The target is preprotein translocase subunit SecB from Coprobacillus cateniformis.

Target sequence: MLEYTIQDHEVIRNQFEVNQNNEHVNENLELDISGEIAVPTYDNNSNDIQVNIILTLGNDETRFKFLIETVTIISLLNQVSDIEQNCSDIAIQKTIETSNQILKIYNFNDITIPLPETASEIFES

Starting minibinder sequence: GVERRSINMGKNKMYKAEIDGKIVYVIIYPDERPRAFFEPELFTEEELEQVRELYLAALAEWEAAQ

Here is the predicted structure of the unmutated complex.
Amino acid sequence: MLEYTIQDHEVIRNQFEVNQNNEHVNENLELDISGEIAVPTYDNNSNDIQVNIILTLGNDETRFKFLIETVTIISLLNQVSDIEQNCSDIAIQKTIETSNQILKIYNFNDITIPLPETASEIFES
Amino acid sequence: GVERRSINMGKNKMYKAEIDGKIVYVIIYPDERPRAFFEPELFTEEELEQVRELYLAALAEWEAAQ
Repeated sequence: MLEYTIQDHEVIRNQFEVNQNNEHVNENLELDISGEIAVPTYDNNSNDIQVNIILTLGNDETRFKFLIETVTIISLLNQVSDIEQNCSDIAIQKTIETSNQILKIYNFNDITIPLPETASEIFES
Repeated sequence: GVERRSINMGKNKMYKAEIDGKIVYVIIYPDERPRAFFEPELFTEEELEQVRELYLAALAEWEAAQ
């Protein structure tokens, strides 16, 4: 079992733009998640992993366009394989949670970005 | 020092659908099969068939793009 703490999670950029001329309807949203992970080398300067995530939802053709950039600092409490994948997943999950909180603050409650781990297994082999 | 690596999940398509007031999301990823997000326990058998049709449509779109 992966054990970790989130030392810090900050929103360093956030943009939300409503398309005033688009009243519908288009239920198809582009979701783009990208970023960078910085893993300390063996020289032991720090054990903290930094993950920067940029998440965008929507575009100029949808009801809204949302952008968030976060920095997440993660300390691992046990040894894990695949540090990059595990820490990236943690930061992405945290960024999605933060995005959904911000959408609520904007009173934009009809869209919630699903967390990847909550995918239904009914259709998966 | 640190080692830096890029993270890129690609551009995904997120579909929202509503079946009898219950929300379903289907996400099409560029490099893996689509996934559906919903609580199966809240859906009747007939509603689950509707979710299956949505999922299969997304799968067909994903396969055509491969």

All structures and effects on binding described here are computational predictions, not measurements.

The first mutant carries N12Q, in the binder's second strand, where N12 rests against target L31 and hydrogen-bonds to its backbone through both main chain and side chain. With N12Q, the binder is expected to bind more tightly. Glutamine keeps the main-chain bond and the packing but gives up the side-chain bond, so the contacts do not explain the gain. N12Q becomes part of the parent sequence, the best design so far and the one each new mutant is made from.

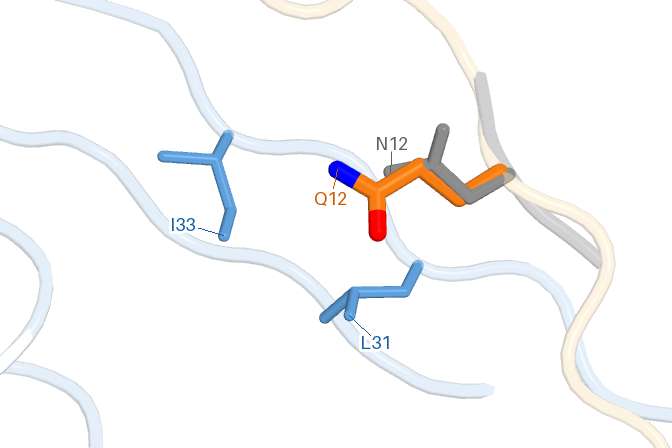
N12Q beside target L31 and I33, with the old side chain in gray, the new one in orange and target residues in blue. Throughout, dashed lines are the polar contacts of just the one model drawn; the description keeps to bonds found in a majority of the models.

R5I changes a first-strand arginine that pairs its backbone with target I37 and forms a salt bridge with target E84. With the parent sequence as the baseline, the mutation leaves predicted affinity about level. Isoleucine retains the backbone pairing and lies against both I37 and E84, while binder E3 loses touch with target T41. The added nonpolar contact may make up for the missing salt bridge. R5 stays.

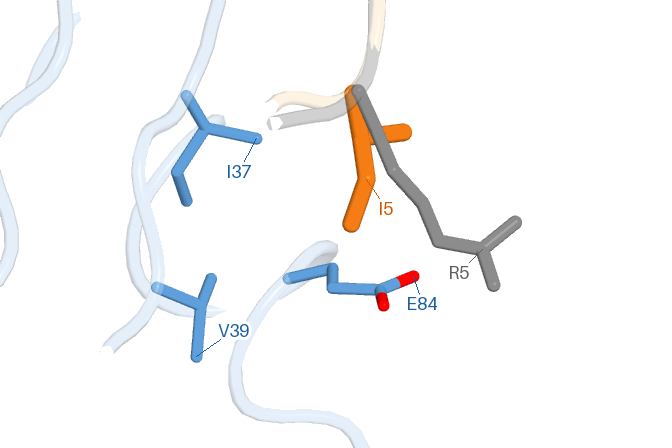
R5I with target I37, V39 and E84.

In the fourth strand, A36S puts a hydroxyl on an alanine that touches target F123 and shares a backbone hydrogen bond with target S120. The modeled complex suggests that binding is essentially the same as for the parent sequence. Serine holds the backbone bond but not the F123 contact, and binder V2 comes away from target A38. Neither lost contact appears to matter much. The mutation is not kept.

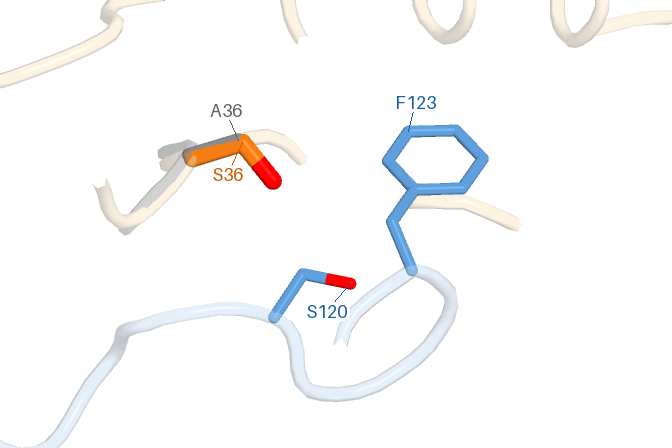
A36S with target S120 and F123.

V51A shortens a side chain in the binder's helix that sits against target F123. With this mutation, the binder is expected to bind more tightly than the parent sequence. Alanine still reaches F123, binder A36 no longer does, and binder K16 gains contact with target E27. A smaller side chain may let the target's ring settle more comfortably against the helix. The parent sequence is now N12Q/V51A.

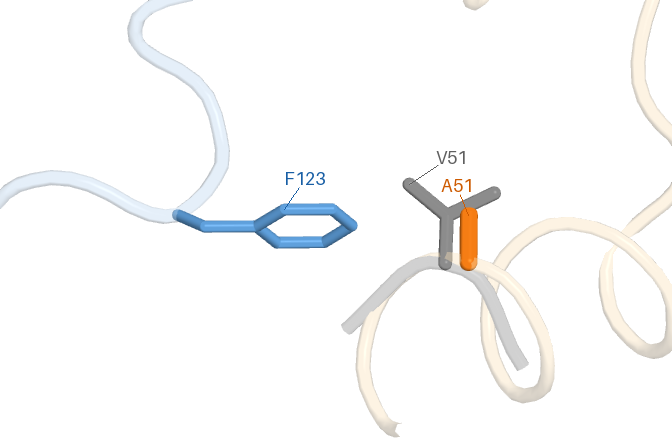
V51A with target F123.

I7A trims a first-strand isoleucine that pairs its backbone with target G35 and nestles among target G35, E36, I37 and S88. Relative to the parent sequence, it sharply lowers predicted affinity. Alanine keeps only the backbone bond. Farther off, binder K16 and E18 lose contacts with target H24, V25 and E27, although binder K11 gains packing against target D32. A methyl group probably leaves unfilled the space that isoleucine occupies, and strand pairing cannot compensate. I7 is retained.

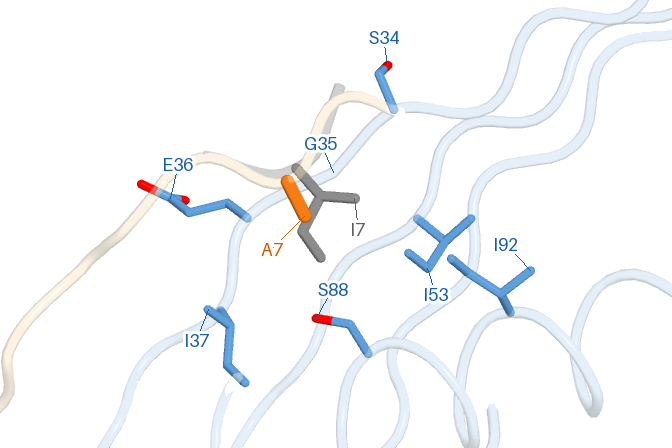
I7A among target residues including G35, E36, I37 and S88.

K16L replaces a second-strand lysine that forms salt bridges with target E27 and D110 and hydrogen-bonds to the backbones of target H24, E27 and D110. It also lies near the like charge of target R63. The modeled complex suggests that K16L binds far more loosely than the parent sequence. Leucine makes only backbone bonds, to target N26 and E27, and the contacts of binder M14 with target L57 and binder E18 with target V25 disappear. The lysine's amine likely ties together two separate stretches of the target, a benefit that outweighs any repulsion from R63. K16 stays.

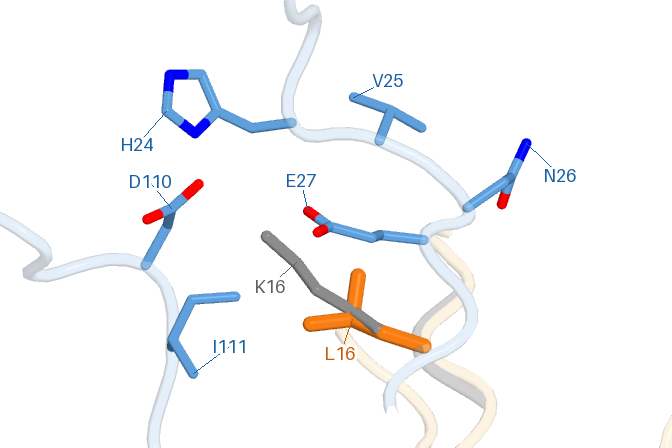
K16L with target H24 through E27, D110 and I111.

Farther along the same strand, E18Q removes the charge from a glutamate that leans on target V25. With E18Q, the binder is expected to bind about as tightly as the parent sequence. Glutamine still touches V25 and adds a hydrogen bond to target E23, while binder M14 picks up target P114. The new bond may be worth little because water can satisfy the same groups. The parent sequence is unchanged.

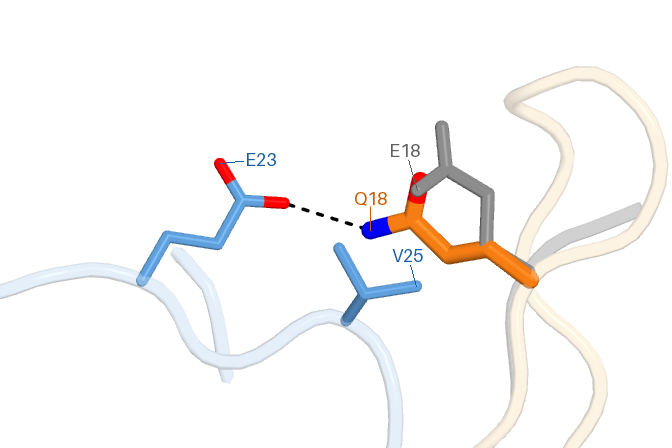
E18Q with target E23 and V25.

Y15L, also in the second strand, exchanges a tyrosine that lies against target N28 for an aliphatic residue. Predicted affinity stays near the baseline set by the parent sequence. Leucine meets N28 as well, which suggests that this contact needs neither a ring nor a hydroxyl. Binder K16 loses its hydrogen bond to target H24, apparently at little cost. Y15L is not carried forward.

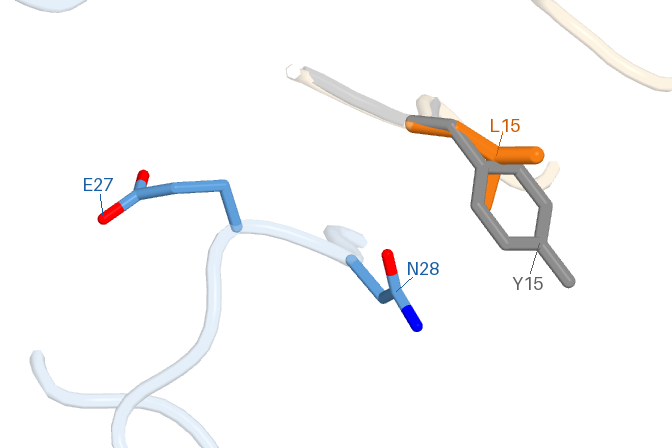
Y15L with target E27 and N28.

Q12Y puts an aromatic ring in place of the second-strand glutamine, which touches target L31 and pairs with its backbone. The modeled complex suggests that the mutation greatly loosens binding compared with the parent sequence. Tyrosine preserves both interactions, so the local contacts do not account for the drop. Elsewhere, binder K16 trades its bond to target H24 and its packing against E27 for contact with target I111, binder E18 leaves target V25, and binder A36 regains target F123. The bulky ring may shift how the rest of the strand sits. Q12 remains.

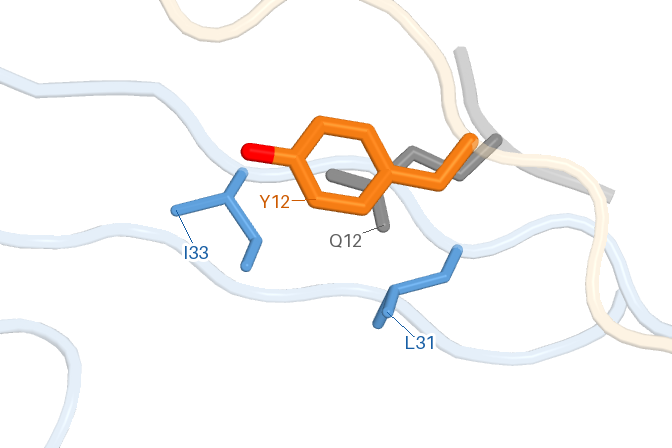
Q12Y with target L31 and I33.

S6K lengthens a first-strand serine that only grazes target G35 and E36. With S6K, the binder is expected to hold the target about as tightly as the parent sequence does. Lysine forms a salt bridge with E36. That glutamate already has a partner in binder R4, so another positive charge may add little. The parent sequence keeps S6.

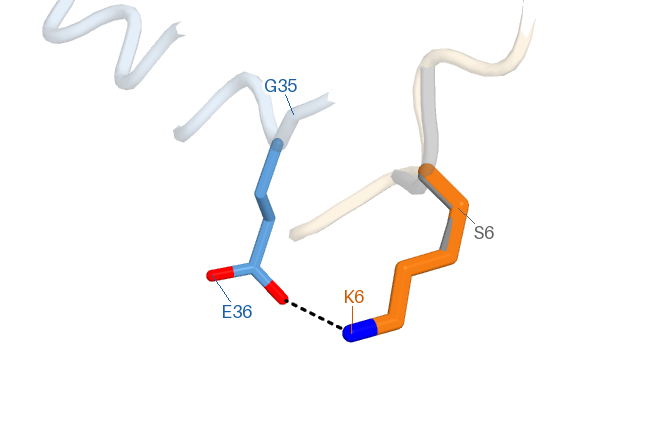
S6K with target G35 and E36.

In the loop after the fourth strand, F38Y adds a hydroxyl to a ring that contacts target S120, I122 and F123. Taking the parent sequence as the baseline, F38Y lowers predicted affinity. Tyrosine keeps those contacts and hydrogen-bonds to S120, and binder A36 touches F123 again, but binder K16 loses its bond to target H24 and its packing against target E27. Placing a hydroxyl beside this largely nonpolar patch may cost more than the new bond returns. F38 stays.

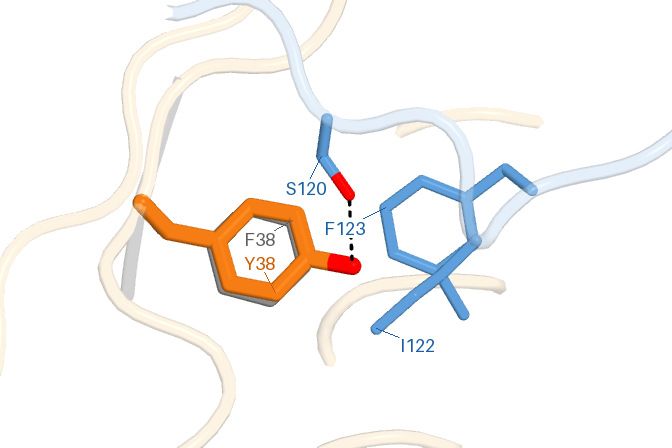
F38Y with target S120, I122 and F123.

I7Y swaps the first-strand isoleucine, seated against target G35, E36, I37 and S88, for a larger aromatic residue. The modeled complex points to looser binding than with the parent sequence. Tyrosine keeps the backbone bond and most of the packing, reaching target S34 and I53 but losing I37, and binder N8 also meets S34. Taken with the larger loss for alanine, this suggests that the site needs filling and that a compact, branched side chain fits it better than a long, flat one. I7 is retained.

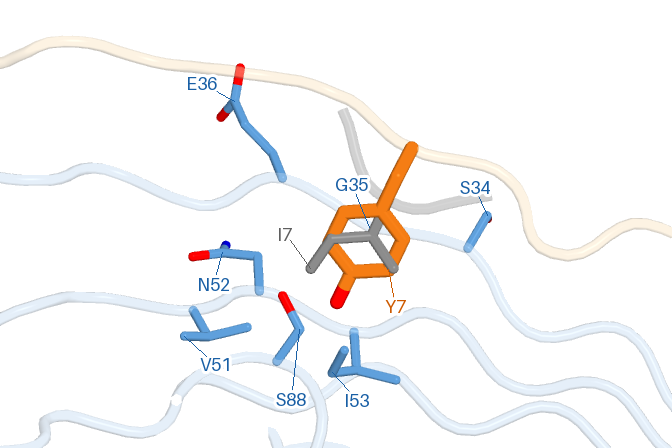
I7Y among target residues including S34, G35, E36, I53 and S88.

F37Y alters a fourth-strand phenylalanine that lies across target P114, P116, T118 and A119. With F37Y, binding is expected to be about as tight as for the parent sequence. Tyrosine touches the same residues and adds no hydrogen bond to the target. Aromatic rings stack well on prolines, and the ring probably does that job with or without a hydroxyl. The mutation is not adopted.

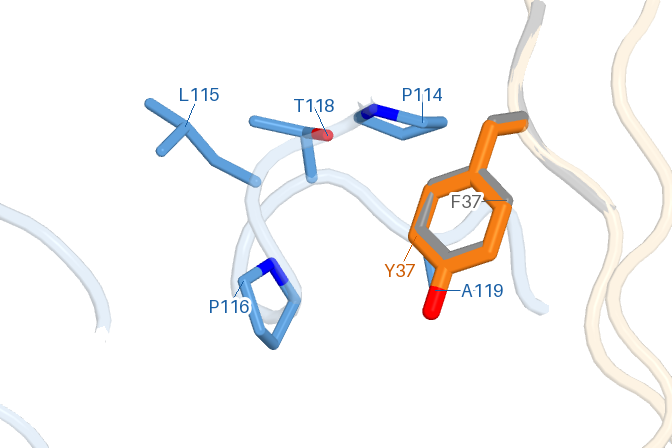
F37Y with target P114, L115, P116, T118 and A119.

In the same strand, R35W replaces an arginine that touches target A119. Against the parent sequence, it reduces predicted affinity. Tryptophan spreads over target A119, S120 and E121, and binder A36 regains target F123, so lost packing is not the explanation. A flexible, positive side chain may suit the surroundings of target E121 and E124 better, although R35 forms no salt bridge with them in the model of the parent sequence. R35 stays.

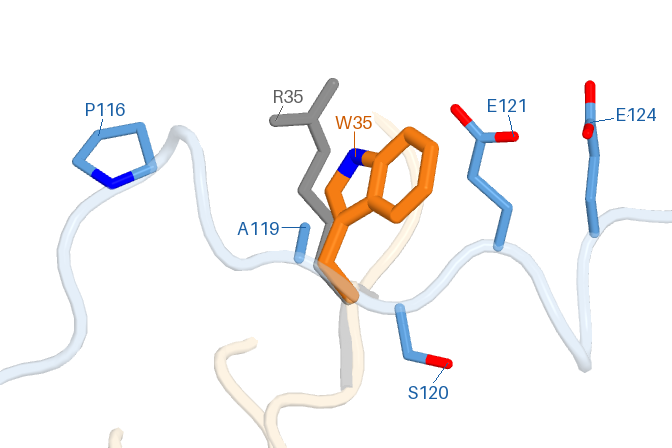
R35W with target P116, A119, S120, E121 and E124.

F37R substitutes a charged side chain for the fourth-strand ring that covers target P114, P116, T118 and A119. The modeled complex suggests much looser binding than with the parent sequence. Arginine hydrogen-bonds to the P116 backbone and keeps all the packing except that with T118. In the binder's second strand, M14 loses target L57, and K16 loses its hydrogen bonds to the backbones of target H24 and E27. A flexible, charged group is probably a poor stand-in for a ring on this proline-rich surface. F37 is kept.

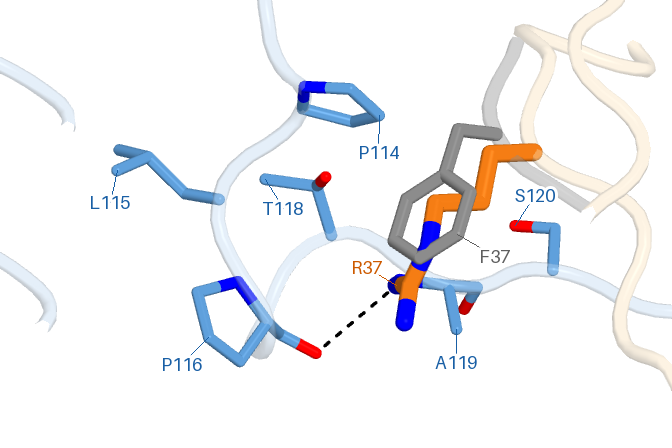
F37R among target residues including P114, P116, T118 and A119.

F37S places a small polar residue at that position, where phenylalanine spans target P114, P116, T118 and A119. With F37S, the binder is expected to bind far less tightly than the parent sequence. Serine reaches only P114. Its binder neighbors let go too, R35 of target A119 and A36 of its backbone bond with target S120. Binder M14 moves from target L57 to L31 and P114, and binder K11 gains packing against target D32. The ring seems to hold this target loop in place along the fourth strand. The mutation is dropped.

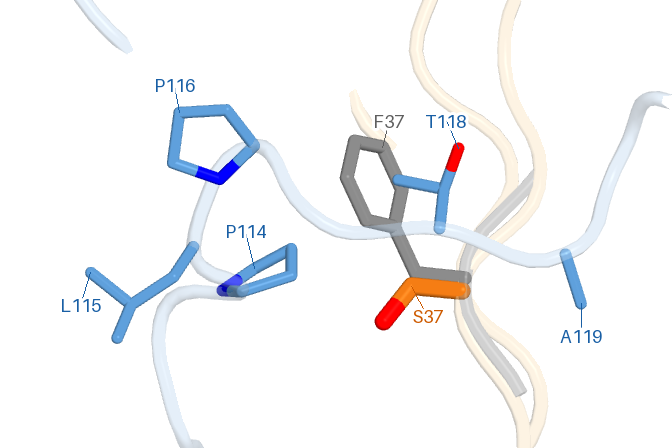
F37S with target P114, L115, P116, T118 and A119.

The best design overall is N12Q/V51A. It is predicted to bind more tightly than the starting sequence, and its interface is modeled with confidence.

Final sequence: GVERRSINMGKQKMYKAEIDGKIVYVIIYPDERPRAFFEPELFTEEELEQARELYLAALAEWEAAQ

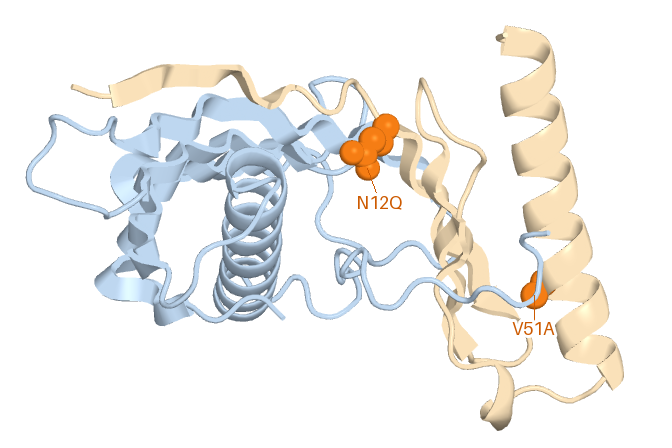
The final complex, with the target in pale blue, the binder in pale orange and the side chains of binder Q12 and A51 as orange spheres.

The predictions favor a binder that pairs its backbone along target E27 to T41 and also holds the target loop from D110 to F123. Among the binder positions tested, 7, 16 and 37 appear to carry the most weight. Position 7 does best with a branched hydrophobic side chain such as isoleucine, position 16 with a lysine that bridges target E27 and D110, and position 37 with an aromatic ring, either phenylalanine or tyrosine, against target P114 and P116. The models also prefer glutamine at position 12, arginine over tryptophan at 35, and, around target F123, phenylalanine at 38 and a small alanine at 51.

The changes predicted to cost the most are shrinking position 7, exchanging K16 for a nonpolar leucine, removing the ring at 37 and placing tyrosine at 12. Tyrosine at 7 or 38 and tryptophan at 35 are also disfavored, though less strongly. Binder positions 5, 6, 15, 18 and 36 tolerate the mutations tried without benefit. An added hydrogen bond or salt bridge is not in itself a reason to expect tighter binding, so the predictions favor preserving the main anchors and making modest changes in side-chain size around them.